How can a binder grip a surface where oily side chains lie right beside charged ones? It has to cover the hydrocarbon while leaving each charge with water or a partner. That is the problem posed by a mostly helical site on the MarR family 2-MHQ and catechol resistance regulon transcriptional repressor from Microbacteriaceae.

The target sequence: MLRFIHAVAQEGAAELREFGLTPAQYQLLVQVGRRPGVAQWQLVEAFGVTKGNVSQLVKRLEQAGLVERARVKASDELSLTDSGRALLERVMPAHDEFMDRQFAALDRGELDTLMRLIMRLARP

The starting binder, a nanobody: QVQLQESGGGLVQAGDSLRLSCAASGRTSSIKDMGWFRQAPGKEREFVAGIGGLNGSTHYADFVKGRFTISRDNVKNTVYLQMNSLKPEDTAVYYCAAQLEYSRLSREESYDYWGQGTQVTVSS

Predicted complex (target, then binder):
Amino acid sequence: MLRFIHAVAQEGAAELREFGLTPAQYQLLVQVGRRPGVAQWQLVEAFGVTKGNVSQLVKRLEQAGLVERARVKASDELSLTDSGRALLERVMPAHDEFMDRQFAALDRGELDTLMRLIMRLARP
Amino acid sequence: QVQLQESGGGLVQAGDSLRLSCAASGRTSSIKDMGWFRQAPGKEREFVAGIGGLNGSTHYADFVKGRFTISRDNVKNTVYLQMNSLKPEDTAVYYCAAQLEYSRLSREESYDYWGQGTQVTVSS
Repeated sequence: MLRFIHAVAQEGAAELREFGLTPAQYQLLVQVGRRPGVAQWQLVEAFGVTKGNVSQLVKRLEQAGLVERARVKASDELSLTDSGRALLERVMPAHDEFMDRQFAALDRGELDTLMRLIMRLARP
Repeated sequence: QVQLQESGGGLVQAGDSLRLSCAASGRTSSIKDMGWFRQAPGKEREFVAGIGGLNGSTHYADFVKGRFTISRDNVKNTVYLQMNSLKPEDTAVYYCAAQLEYSRLSREESYDYWGQGTQVTVSS
């Protein structure tokens, strides 16, 4: 299991590097794209990492013109810019295809079962 | 409009090093990513190295094998290619290229502006 996880992570990072992205940058773009107006603190919870790490990631993507924030009450809400959306549209199909290939030995029913079993193990 | 000017090519011996430079002028604030390609006589132009403007993330063609290093000076709007341990097979015209949108670094079709090229010749 560990060898599979490491191989997928390593090859996935290499694929994203062809777009000039780290895995963390890609995941942030995906999460913001799925949830326009998401608050930054909600991303900390979703990523399971420190508040400081998410803050630096958001700042970098904002400086690059890929993410924008709007002040709503006491919170910053995040969304993709047109450039961020365009980048995600170029990267996501390639990355999804890569991920599909990693699990190609499983049919859909087997994959659904695997995900269900993993979620049972991960529940507190 | 963006103009790219390569320099630093020449004739060297196998094992030598060369440093190529590519100076960008014009609307340089619109440049997102930069890269180097090369074309040997009778062959198709091929990707050598790319550098992303988002993080300075770099990507290299497999044949580079750690011999070349791409870097970028955003103040001078110049990208460099340090080529070490040169081989006769590295003989080609080297082209600098720029993308106006974040995209795949290795894909020729993603580059909007191209330099005129600089000849690198490596004799045995």

Residues are numbered sequentially along each chain, not by an antibody scheme. All structures and outcomes here are predictions, untested at the bench. Each variant is made from, and compared with, the best design so far, called the parent.

What happens with N55D, H59W and Y102F together? In the binder's CDR2 loop, N55 hydrogen-bonds to target Q25 and H59 rests against target E18. In CDR3, Y102 lies on target A64, L66 and L87, and its backbone hydrogen-bonds to target R90.

Result: The combination is computed to be unfavorable. No reliable binding geometry emerges, so the loss cannot be traced to a particular replacement.

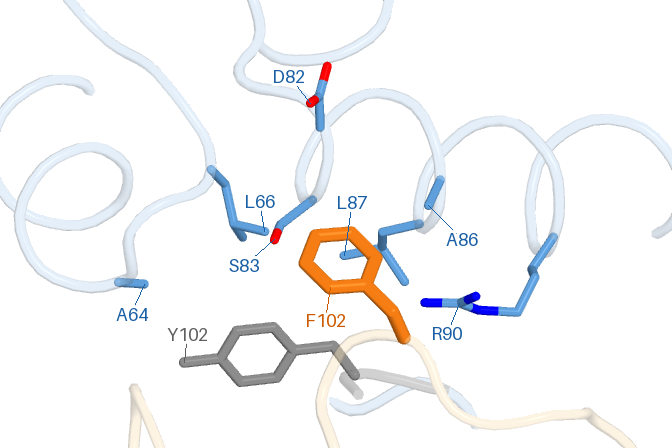
Y102F overlaid on the parent's pose near target A64, L66, L87 and R90, with the old side chain gray, the new one orange and target residues blue. Only one of the repeated predictions is pictured each time, with dashes for its possible hydrogen bonds; the text goes by what most predictions agree on, which may be fewer bonds.

And if Y102F comes with N55F and L105K? Besides the contacts just described for N55 and Y102, this involves binder L105, which touches target E18 and forms a backbone-to-backbone hydrogen bond with it.

Result: This variant is also computed to be unfavorable, and its placement is uncertain. Phenylalanine cannot reproduce the hydrogen bond to Q25, which may contribute.

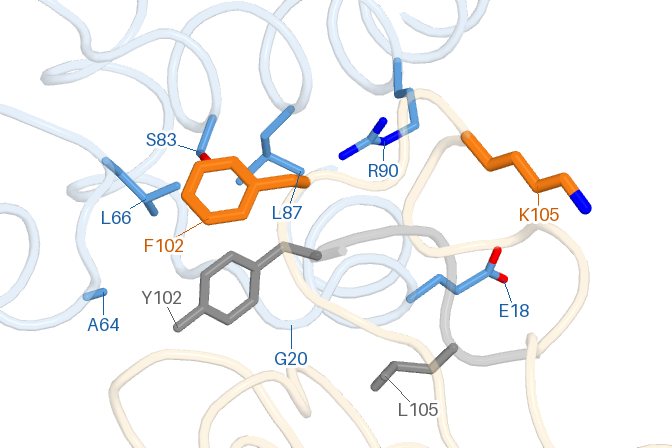
Y102F and L105K overlaid on the parent's pose, with target E18, A64, L66, L87 and R90.

What does S57D do alone? Binder S57, in CDR2, sits against G20 in a target loop.

Result: The replacement is computed to be favorable and joins the parent. D57 only grazes target R17, G20 and L21, but binder N55 gains a hydrogen bond to the G20 backbone. The benefit may come from a better-seated loop or a loose attraction to R17.

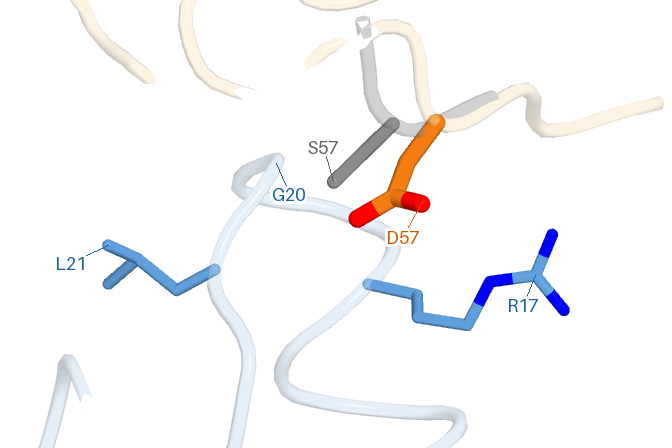
S57D beside target R17, G20 and L21.

How does CDR3 respond to Y102F, S103R and S106T? Binder Y102 covers the hydrophobic patch, S103 leans on target R90, and S106 brushes target E18.

Result: The set is computed to be unfavorable. F102 keeps the tyrosine's contacts, but R103 puts a positive charge close to R90, making repulsion a plausible cause. T106 has no lasting contact, and binder L105 stops packing against E18.

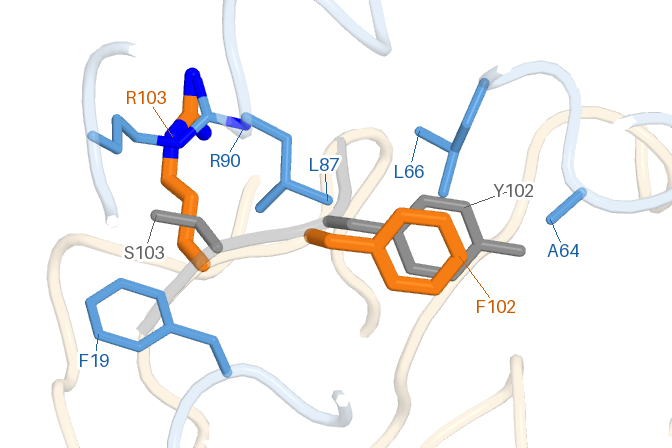
Y102F and S103R among target F19, A64, L66, L87 and R90.

What about S110A, at a CDR3 serine with no steady contact with the target?

Result: This single replacement is computed to be strongly unfavorable, and the binder can no longer be placed with confidence. Interface contacts do not explain this; perhaps the hydroxyl helps shape the loop.

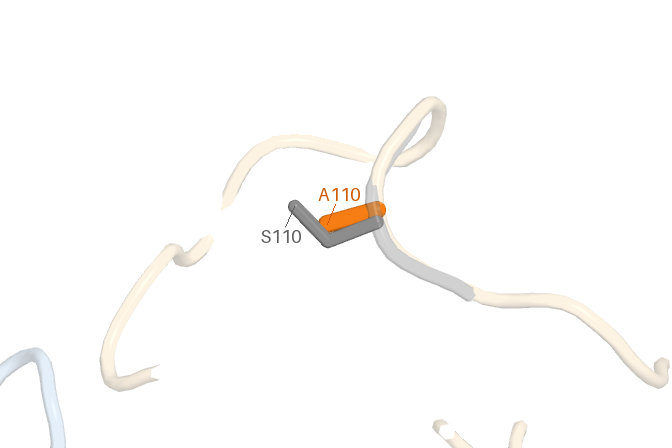
S110A overlaid on the parent's pose, with no target residue near enough to draw.

What follows from S103D, S106R and D112N? In CDR3, S103 touches target R90, S106 just reaches target E18, and D112 has no regular partner on the target.

Result: Together they are computed to be favorable, and all three are carried forward. D103 keeps the packing against R90 and adds a salt bridge, while R106 and N112 make no steady contact. Binder H59 moves from E18 to pack against and hydrogen-bond with target R17, and binder L105 loses its packing against E18. Charge pairing with R90 is the likeliest reason, consistent with the S103R variant, though it is not isolated.

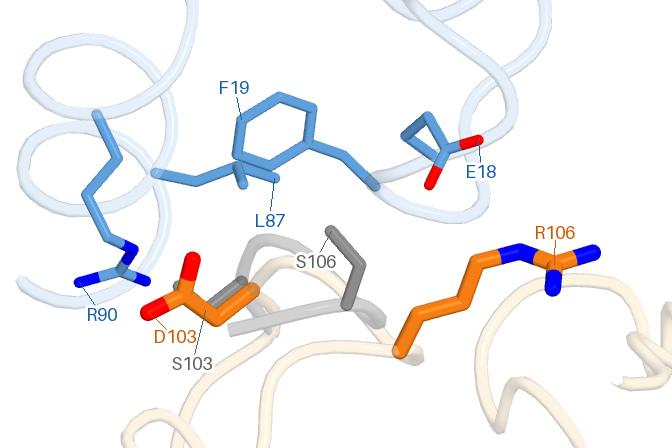
S103D and S106R with target E18, F19, L87 and R90.

How do N55L, R104Y and L105W fare? Binder N55 hydrogen-bonds to target Q25 and the G20 backbone, R104 now rests on target F19, and L105 holds its backbone bond to target E18.

Result: The variant is computed to be strongly unfavorable, with no dependable pose. Leucine cannot make the amide's hydrogen bonds, and the new rings may crowd CDR3.

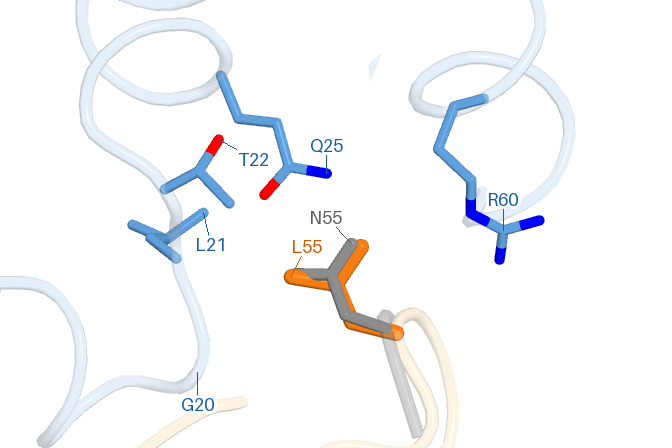
N55L overlaid on the parent's pose, near target G20, T22 and Q25.

What is the effect of G53Y, Q99A and R104H? Neither G53 in CDR2 nor Q99 in CDR3 steadily touches the target, while R104 lies against target F19.

Result: These replacements are computed to be favorable and all enter the parent. H104 packs against both E18 and F19, and binder Y102 gains a hydrogen bond to the backbone of target A64. In this parent, binder R106 also forms a salt bridge with E18. The compact ring may fit better, or Y53 and A99, still without steady contacts, may adjust the loops.

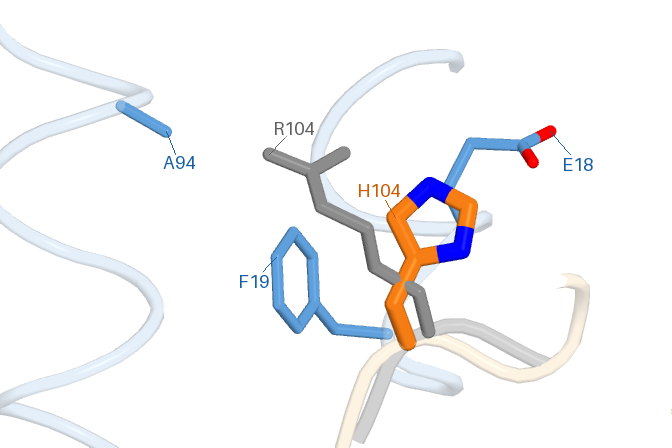
R104H beside target E18, F19 and A94.

What if L54F and H59R accompany H104R? Binder L54, in CDR2, nestles against target Q25, R60 and L61; H59 engages target R17; and H104 covers target E18 and F19.

Result: The change is computed to be strongly unfavorable, leaving the complex poorly defined. Every new side chain is larger, so crowding is one possible explanation.

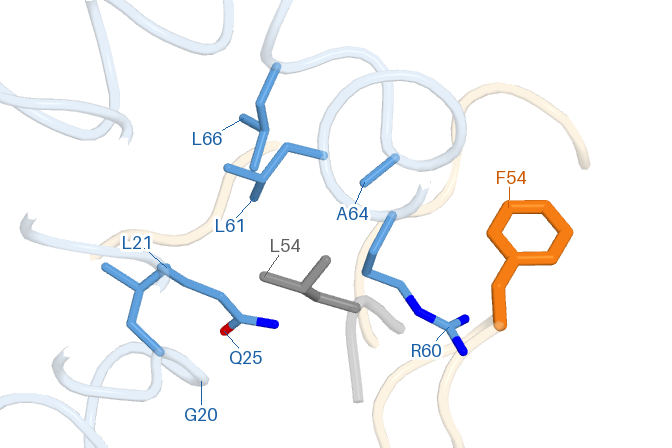
L54F overlaid on the parent's pose, among target Q25, R60, L61 and A64.

Where do L54R, E101W and L105H lead? Binder L54 sits against target Q25, R60 and L61, E101 in CDR3 forms a salt bridge with target R90, and L105 touches target F19 while bonding to the E18 backbone.

Result: This trio is computed to be strongly unfavorable, and no trustworthy pose is found. Removing an acid from R90 and bringing a positive charge toward R60 could both be costly.

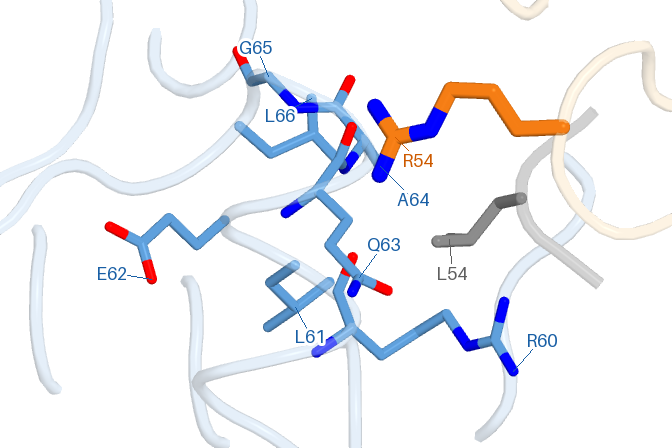
L54R overlaid on the parent's pose, near target R60, L61, A64 and L66.

What comes of Y102K, D103P and L105I? Binder Y102 spans target A64, L66 and L87, with hydrogen bonds to A64 and R90. D103 pairs with target R90, and L105 meets target E18 and F19.

Result: The outcome is computed to be strongly unfavorable, and the new contacts cannot be read reliably. Lysine probably suits the hydrophobic patch poorly, while proline removes a charge and constrains the backbone.

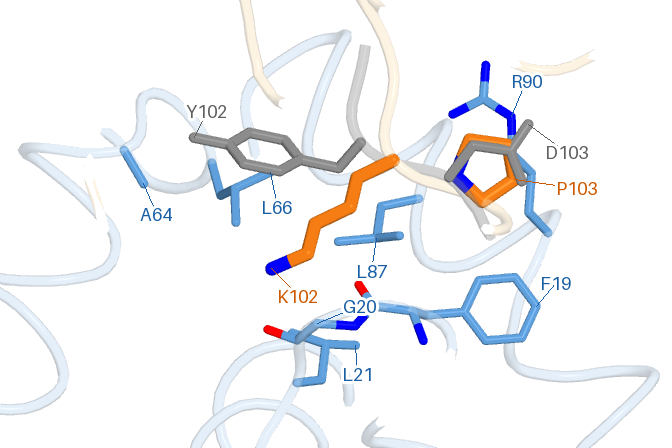
Y102K and D103P overlaid on the parent's pose, with target A64, L66, L87 and R90.

What does one more methylene do in D57E? Binder D57 only skims target R17 and G20.

Result: The longer acid is computed to be unfavorable. E57 packs against R17, and binder H59 gains a hydrogen bond to the R17 backbone, so the contacts do not account for the loss.

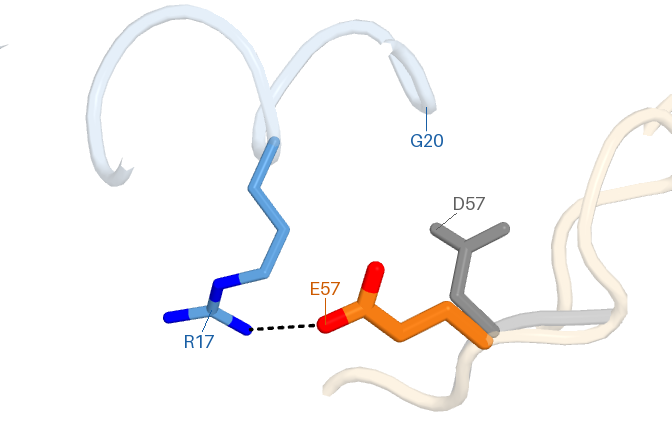
D57E beside target R17 and G20.

How do N55S, D103S and R106K compare with the parent? Binder N55 bonds to target G20 and Q25, while D103 and R106 form salt bridges with target R90 and E18, respectively.

Result: They are computed to be strongly unfavorable, with no settled binding arrangement. Serine may be too short to stand in for N55, and it lacks the charge of D103.

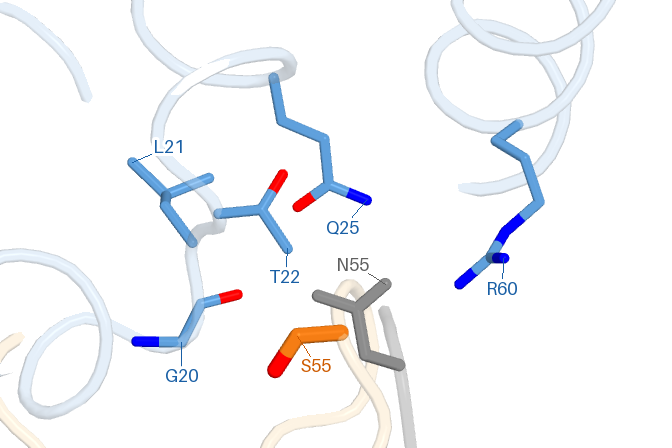
N55S with target G20, T22 and Q25.

What happens under E101S, R106P and R107S, all in CDR3? E101 pairs with target R90 and R106 with target E18, whereas R107 has no persistent target contact.

Result: The variant is computed to be strongly unfavorable, and its position on the target is unclear. Lost charge pairs are a reasonable suspect, as is distortion by proline.

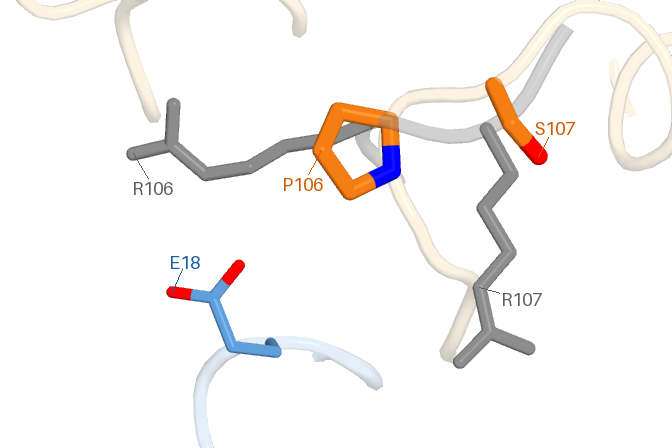
R106P and R107S overlaid on the parent's pose, with target E18.

And D103S, H104R and R106S, which restore the starting residues? Binder D103 pairs with target R90, H104 lies on target E18 and F19, and R106 pairs with E18.

Result: The reversion is computed to be strongly unfavorable. R104 keeps the packing and forms a salt bridge with E18, and S106 hydrogen-bonds to E18, but S103 barely reaches R90 and its neighbors. Binder T58 and H59 let go of target R17, although D57 now packs there and H59 and L105 pack against E18. Contact with E18 apparently does not repay what is lost at R90 and R17.

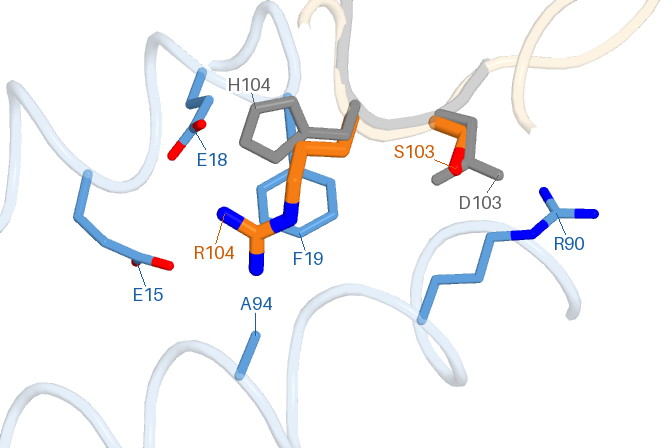
H104R and D103S with target E18, F19 and R90.

The best design overall carries G53Y, S57D, Q99A, S103D, R104H, S106R and D112N. It is computed to be strongly favorable relative to the start, with moderate confidence in its predicted interface.

Its sequence: QVQLQESGGGLVQAGDSLRLSCAASGRTSSIKDMGWFRQAPGKEREFVAGIGYLNGDTHYADFVKGRFTISRDNVKNTVYLQMNSLKPEDTAVYYCAAALEYDHLRREESYNYWGQGTQVTVSS

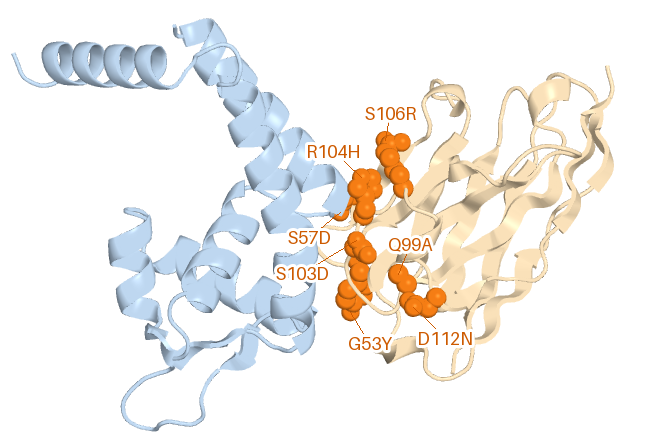
The whole final complex, with the target pale blue, the binder pale orange and side chains that differ from the start as orange spheres.

What, then, does this target want? In the binder's CDR3, the predictions favor acids at 101 and 103 facing target R90, and between them a tyrosine covering target A64, L66 and L87. Histidine at 104, leucine at 105 and arginine at 106 serve target E18 and F19. In CDR2, they favor leucine at 54 against target Q25, R60 and L61, asparagine at 55 bonding to target G20 and Q25, and the T58 backbone and H59 holding target R17.

Single replacements give the clearest lessons: aspartate is preferred to serine or glutamate at binder position 57, and serine to alanine at 110, despite its lack of steady target contact. More tentatively, because these replacements come in groups, the predictions argue against positive charge facing target R60 or R90, removing the acids around R90, giving up the amide at binder position 55, and putting proline into the contacting stretch of CDR3.